Refining a minibinder against a Clostridium DUF4230 protein

The target is a DUF4230 domain-containing protein from Clostridium.

Target sequence: MISYLDIYNDITILNEETLVNEVKRVNKLIPLEVELSQNILIDKSFWDLEVFKKCKTITFFANCSYSVDFSNITTTDIMLDNSSKHITISILPPEVFSINIDETKTKYSEPELGLLRFGDIQLSSEEFGDLRTKLYDEFKLKMTNESLQDQAISNTKSLLENIIYNLIGEKYTIDVNVTL

Starting binder sequence: QELRERTYDQNGYRVHRVTNAQGQPVDILITNLDDPNDQIRLRPRGEGLPPDTYRISREDGQLRIKAEPLPQ

In silico complex, binder last:
Amino acid sequence: MISYLDIYNDITILNEETLVNEVKRVNKLIPLEVELSQNILIDKSFWDLEVFKKCKTITFFANCSYSVDFSNITTTDIMLDNSSKHITISILPPEVFSINIDETKTKYSEPELGLLRFGDIQLSSEEFGDLRTKLYDEFKLKMTNESLQDQAISNTKSLLENIIYNLIGEKYTIDVNVTL
Amino acid sequence: QELRERTYDQNGYRVHRVTNAQGQPVDILITNLDDPNDQIRLRPRGEGLPPDTYRISREDGQLRIKAEPLPQ
């Protein structure tokens, strides 16, 4: 005789408190890395170096990443529906996790300078700091692009669905709400 | 692990998509054909990501990138 309890005992049942704890254990996801380019127009604000006299622009490249932080999530951020296998999670927008300029990829508008590495250009500490701040701010602005943000969110949805499936063996659909 | 590559042009951009053996995208390079230094490279991170392709469009003068399931 097969017990009905034996048939239904294999399923781990999520509740909102357990789900919150498991999402907190994720802590921080990095769902998307991007490499971005940024043109800097050479003008009067640049110093009197021969490379700057020959170029109109310098193109910089940065390796950038987004993060989603779950460390402070609470039960008010999660809505669980076990009958439909659906979870809604409210998060803050993806944040900039890193911006790392790759100077080996720097390109000059003047082709004869193509082997020159930007790191070999001698700048004062103040000049380098000013340029780095400008580049960081420009890359950070590019990371506000709606399509890239949407990709980071979509990837987060898929990663969380996979995490839940690996945890309990059942597929849930996860919707990620972004709140400001 | 064997990687697969596909290149296509769309709306003035060249897309080079790299997928793993499961069809999951791991590297997507989007290059402006009118300015090859104008590039965006996406690296989706993690396991369990769906096998997607990427549609490139312009809306209000802005580059739009949308991941979509591979068409049949």

All structures and effects on binding described here are computed predictions, not measurements.

Round 1 gives the starting binder, the first parent, valine in place of Gly46, isoleucine in place of Leu49 and serine in place of Ala67. The result is a large predicted loss. In the parent, loop residue Leu49 rests against the target's helical Asn155 and Leu159, while Gly46 and Ala67 only graze that helix. Side chains branched near the backbone may strain the loop, but the variant cannot be placed reliably, so its contacts are unknown.

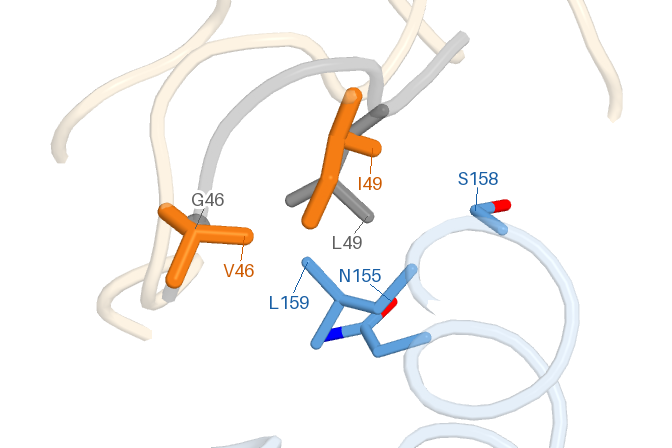
Isoleucine replacing Leu49 and valine replacing Gly46 near target Asn155, Ser158 and Leu159, with old side chains gray, new ones orange and target residues blue. Each close-up shows one of several predicted models, with close polar atoms joined by dashes; the description keeps to bonds found in a majority of the models.

Round 2 tries glutamine in place of Arg43, alanine in place of Pro50 and alanine in place of Arg64. Computed binding goes down sharply. The parent's Arg43, in strand 4, lies against target Glu33, Arg64 forms a salt bridge with target Glu146, and Pro50 skims target Ser158. Removing positive charge near these acidic residues may explain why no dependable binding mode emerges.

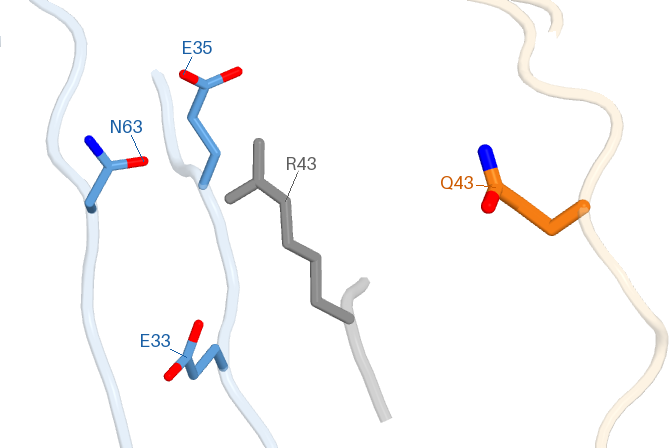
Glutamine replacing Arg43, overlaid on the parent's pose, with target Glu33, Glu35 and Asn63.

Round 3 puts threonine in place of Arg43, tyrosine in place of Arg45 and isoleucine in place of Leu63. This variant is predicted to bind far worse. The parent's loop residue Arg45 lies against target Pro31 and forms a salt bridge with target Glu33, whereas Leu63 makes little contact. Neutral replacements for both arginines plausibly leave that glutamate without a partner, though the new arrangement is uncertain.

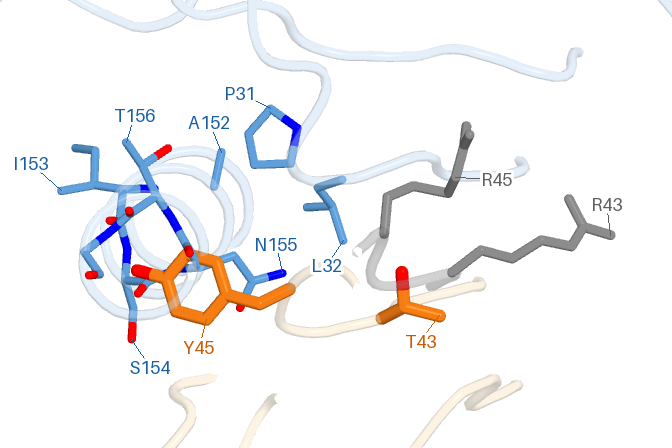
Tyrosine replacing Arg45 and threonine replacing Arg43, overlaid on the parent's pose, with target residues including Pro31, Leu32 and Asn155.

Round 4 introduces asparagine in place of Arg43, tyrosine in place of Pro44 and glutamine in place of Tyr54. Together they are expected to hurt badly. The parent's Pro44 brushes target Pro31, Leu32 and Asn155, and Tyr54 just reaches target Gln151. No clear complex is predicted. Losing the arginine beside target Glu33 may matter, as may losing the proline's restraint on the backbone.

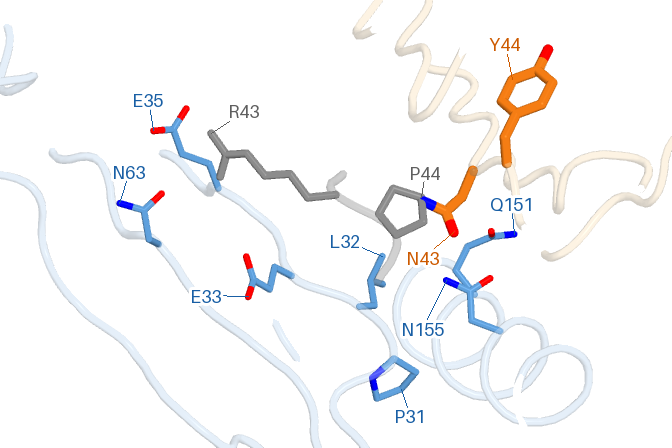
Tyrosine replacing Pro44 and asparagine replacing Arg43, overlaid on the parent's pose, with target residues including Pro31, Leu32 and Glu33.

Round 5 combines tyrosine in place of Pro44, lysine in place of Arg64 and glycine in place of Ala67. The predicted loss is again large. Lysine retains the charge that faces target Glu146, so suspicion falls more on the bulky tyrosine near target Leu32, or on glycine loosening binder strand 6. Without a trustworthy placement, contacts cannot settle the matter.

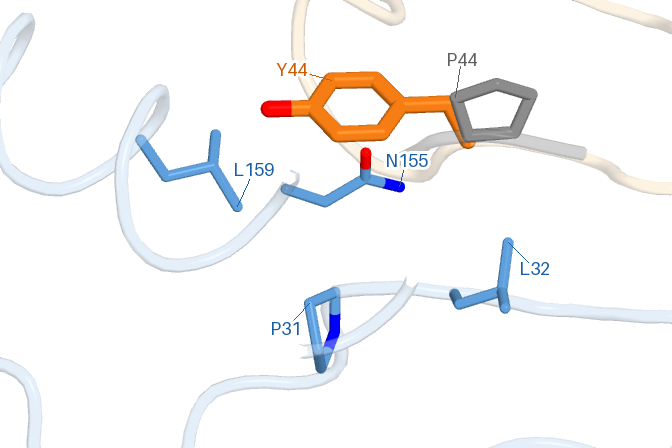
Tyrosine replacing Pro44 near target Pro31, Leu32, Asn155 and Leu159.

Round 6 uses lysine in place of Arg41, alanine in place of Gly46 and valine in place of Leu49. Computed binding falls steeply. The parent's Arg41 meets target Glu35 through both backbone hydrogen bonding and a salt bridge. Lysine keeps the charge but changes its geometry, and valine may fall short of the target helix that Leu49 reaches. Both ideas are tentative, since the variant has no well-defined position.

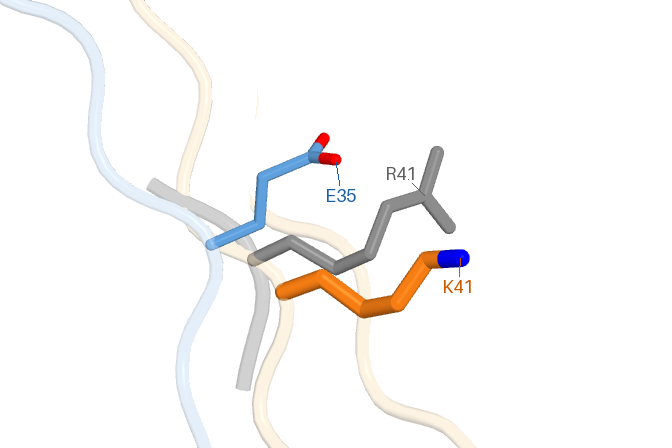
Lysine replacing Arg41 beside target Glu35.

Round 7 tests phenylalanine in place of Leu42, tyrosine in place of Arg45 and methionine in place of Arg64. The combination is predicted to bind much worse. The parent's Leu42 sits lightly against a hydrophobic patch of target Leu32, Val34 and Leu148, where an aromatic ring may not fit. The other mutations remove the charges that pair with target Glu33 and Glu146, and the new complex is unresolved.

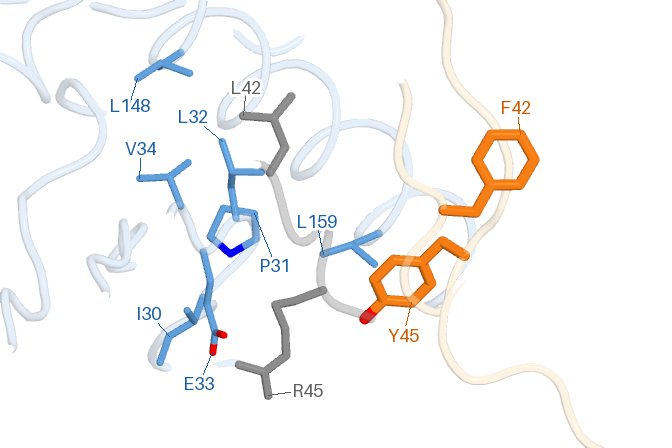
Tyrosine replacing Arg45 and phenylalanine replacing Leu42, overlaid on the parent's pose, with target residues including Leu32, Glu33 and Leu148.

Round 8 sets leucine in place of Ile28, isoleucine in place of Thr31 and threonine in place of Ile40. The result is a large predicted gain, and this variant becomes the parent. Binder positions 28 and 31, in strand 3, have no stable target contact before or after. In strand 4, Ile40 lies against target Leu36, and Thr40 keeps that contact while also reaching target Leu148. Threonine is smaller than isoleucine but shares the branching that suits a strand.

Elsewhere, binder Gln39 now pairs its backbone with that of target Ser37, Leu42 settles against target Leu32, and Asp35 hydrogen bonds to target Asn39. In exchange, Arg41 loses its salt bridge to target Glu35, and Arg43 and Arg45 no longer press against target Glu33. The mutations may seat strand 4 better along the target's strand, but none can be credited alone.

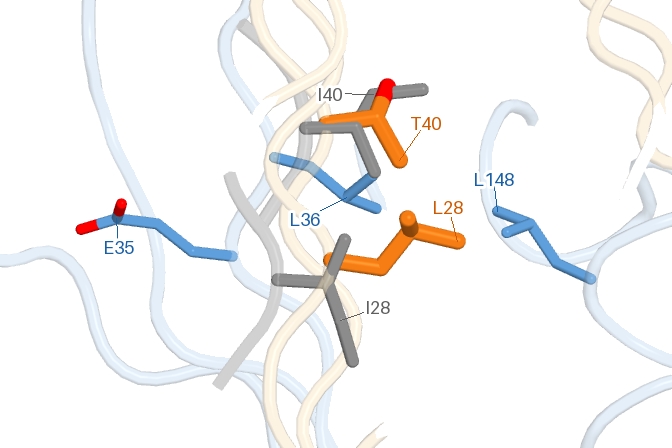
Threonine replacing Ile40 and leucine replacing Ile28, with target Glu35, Leu36 and Leu148.

Round 9 gives the new parent glutamine in place of Asp38, tyrosine in place of Gln39 and asparagine in place of Ile65. These are expected to hurt severely. In the parent, Asp38 forms a salt bridge with target Lys142, Gln39 rests on target Phe61, and Ile65 lies against target Ser147 and Gln151. The variant docks in no convincing way, perhaps because it gives up both a charge pair and nonpolar surface facing the helix.

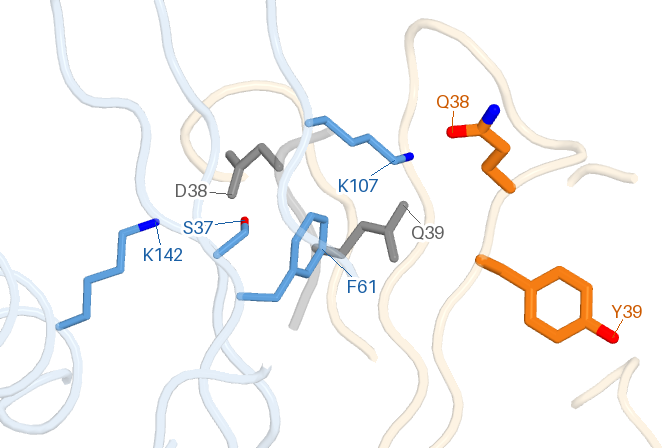
Tyrosine replacing Gln39 and glutamine replacing Asp38, overlaid on the parent's pose, with target Ser37, Phe61, Lys107 and Lys142.

Round 10 has histidine in place of Asp35, asparagine in place of Asp38 and tyrosine in place of Arg45. Computed binding drops far below the parent's. These loop positions supply a hydrogen bond to target Asn39 and salt bridges to target Lys142 and Glu33, respectively. The new contacts cannot be read reliably, but neither asparagine nor tyrosine carries the charge those bridges need.

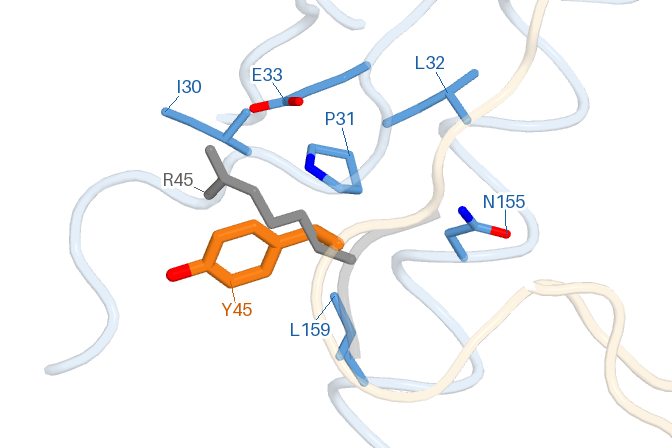
Tyrosine replacing Arg45 near target Ile30, Pro31, Glu33 and Asn155.

Round 11 puts serine in place of Asp27, lysine in place of Arg64 and serine in place of Ala67. The variant is predicted to bind better and becomes the parent. Before and after, binder position 27 has no stable target contact, position 64 grazes target Ser147, and position 67 grazes target Gln151. Nearby, Arg41 regains its salt bridge to target Glu35 and Arg43 again lies against target Glu33, while Thr40 eases away from target Leu148 and Pro44 from target Leu32.

Removing Asp27's negative charge may free the arginines to face the target, although no variant isolates this mutation. Lys64 and Ser67 also appear in the losses of rounds 5 and 1, respectively, a reminder that a poor combination does not condemn every member.

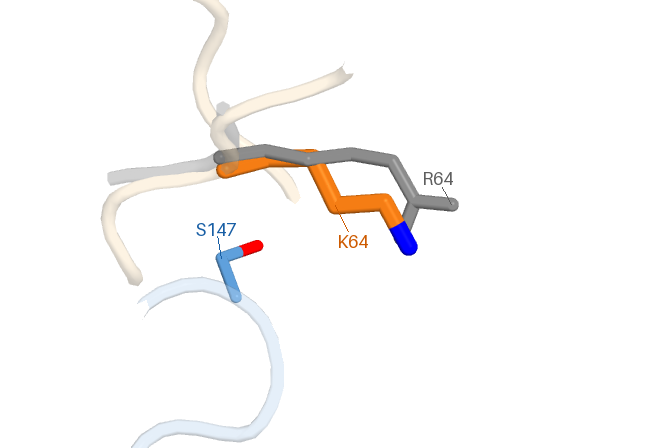
Lysine replacing Arg64 near target Ser147.

Round 12 tries glutamate in place of Gln39, valine in place of Leu49 and valine in place of Leu63. A large predicted loss follows. The parent's Gln39 lies on target Phe61, Leu49 meets target Asn155, and the Leu63 backbone hydrogen bonds to target Asn145. A negative charge may suit the aromatic face poorly, and the shorter valines may loosen packing, but the variant's placement is too uncertain to tell.

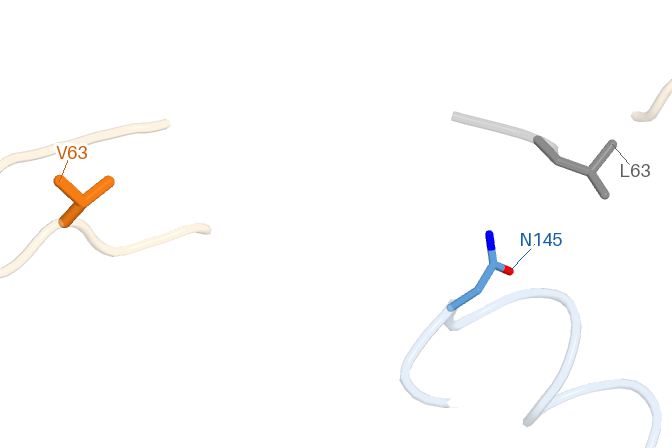
Valine replacing Leu63, overlaid on the parent's pose, with target Asn145.

Round 13 introduces phenylalanine in place of Leu42, tryptophan in place of Tyr54 and glutamine in place of Ile65. Computed binding goes down a long way. In the parent, these residues gather around target Gln151, with Leu42 also against target Leu32 and Leu148. The variant sits differently: Trp54 lies among target residues including Ile40, Lys134 and Leu135, while Phe42 and Gln65 make only glancing contact. Larger rings and a polar replacement probably disrupt the original cluster.

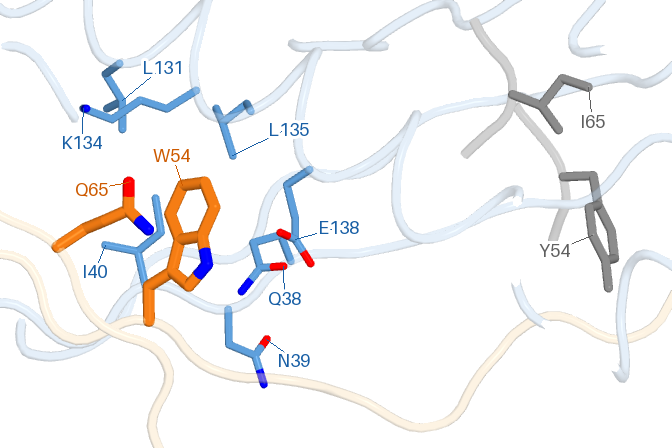
Tryptophan replacing Tyr54 and glutamine replacing Ile65, with the parent overlaid on the variant's pose near target Ile40, Lys134, Leu135 and Glu138.

Round 14 uses aspartate in place of Asn32, valine in place of Gly46 and isoleucine in place of Leu70. This design is predicted to bind far worse. Binder positions 32 and 70 make no lasting target contact in either form, and Val46 loses glycine's faint touch on target Leu159. Neighboring Arg45 gains packing against target Glu33 but loses its packing and backbone pairing with target Pro31, along with its hydrogen bond to target Asn155. Glycine may permit a loop shape that larger residues resist, consistent with rounds 1 and 6.

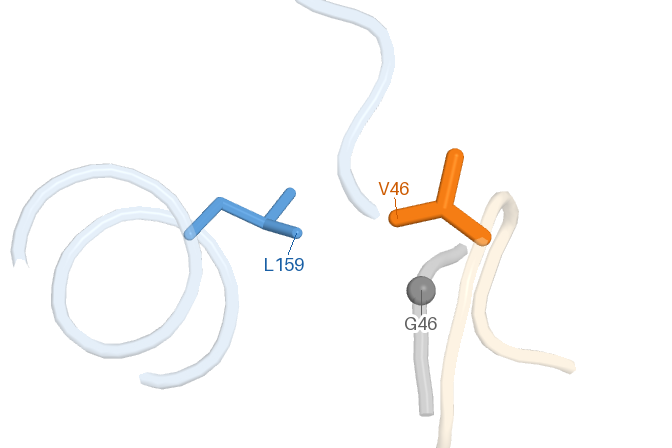
Valine replacing Gly46, with target Leu159.

Round 15 tests methionine in place of Asp35, glutamine in place of Arg41 and alanine in place of Leu42. The set is expected to hurt greatly. The binder shifts position, and Met35 and Gln41 hold no stable contact where their predecessors engage target Asn39 and Glu35. Ala42 merely brushes target Ile30 and Leu159. Losing polar links and a hydrophobic anchor together may release strand 4 from its site.

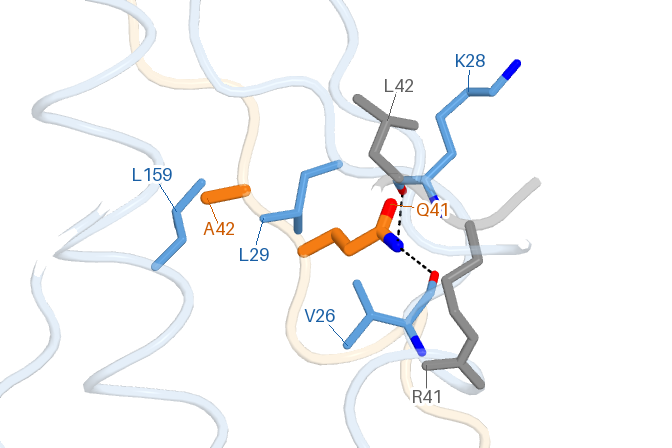
Alanine replacing Leu42 and glutamine replacing Arg41, with the parent overlaid on the variant's pose near target Val26, Lys28, Leu29 and Leu159.

Round 16 combines glutamine in place of Arg41, tyrosine in place of Pro50 and threonine in place of Leu63. The predicted loss is large. Glutamine cannot reproduce the salt bridge to target Glu35. The parent's Pro50 only skims the target helix and Leu63 bonds to target Asn145 through its backbone, so those replacements might act through binder shape. No reliable complex is available to check this.

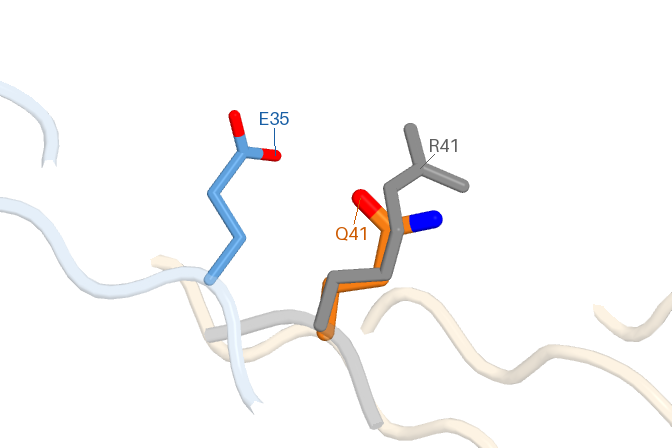
Glutamine replacing Arg41, overlaid on the parent's pose, with target Glu35.

The best design is the round 11 variant, which carries Ser27, Leu28, Ile31, Thr40, Lys64 and Ser67 and is predicted to bind far better than the start.

Final binder sequence: QELRERTYDQNGYRVHRVTNAQGQPVSLLIINLDDPNDQTRLRPRGEGLPPDTYRISREDGQLKIKSEPLPQ

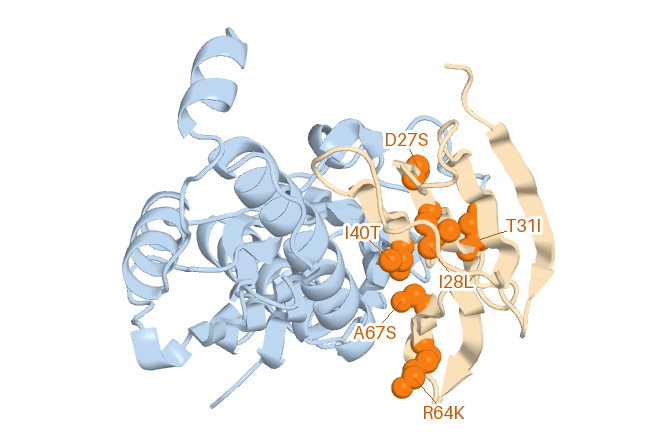
The final complex, with the target pale blue, the binder pale orange and side chains that differ from the start as orange spheres.

The predictions favor a binder that extends the target's sheet. In the confidently modelled final interface, binder Gln39, Arg41, Arg43 and Arg45 pair their backbones with target Ser37, Glu35, Glu33 and Pro31. The favored side chains are arginines facing those glutamates, glutamine over target Phe61, and aspartates at binder positions 35 and 38 facing target Asn39 and Lys142. Binder Thr40 and Leu42 cover the target's leucines, while Leu49, Tyr54 and Ile65 supply largely nonpolar surface against its helix.

The predictions also favor keeping binder Pro44 and Gly46, and exploring strand 3, which changes in both gains despite having no stable target contact. They weigh against neutralizing the interface charges, resizing Leu42, shortening Leu49 or making Ile65 polar. Because every mutation is tested alongside others, these preferences are inferences from combinations.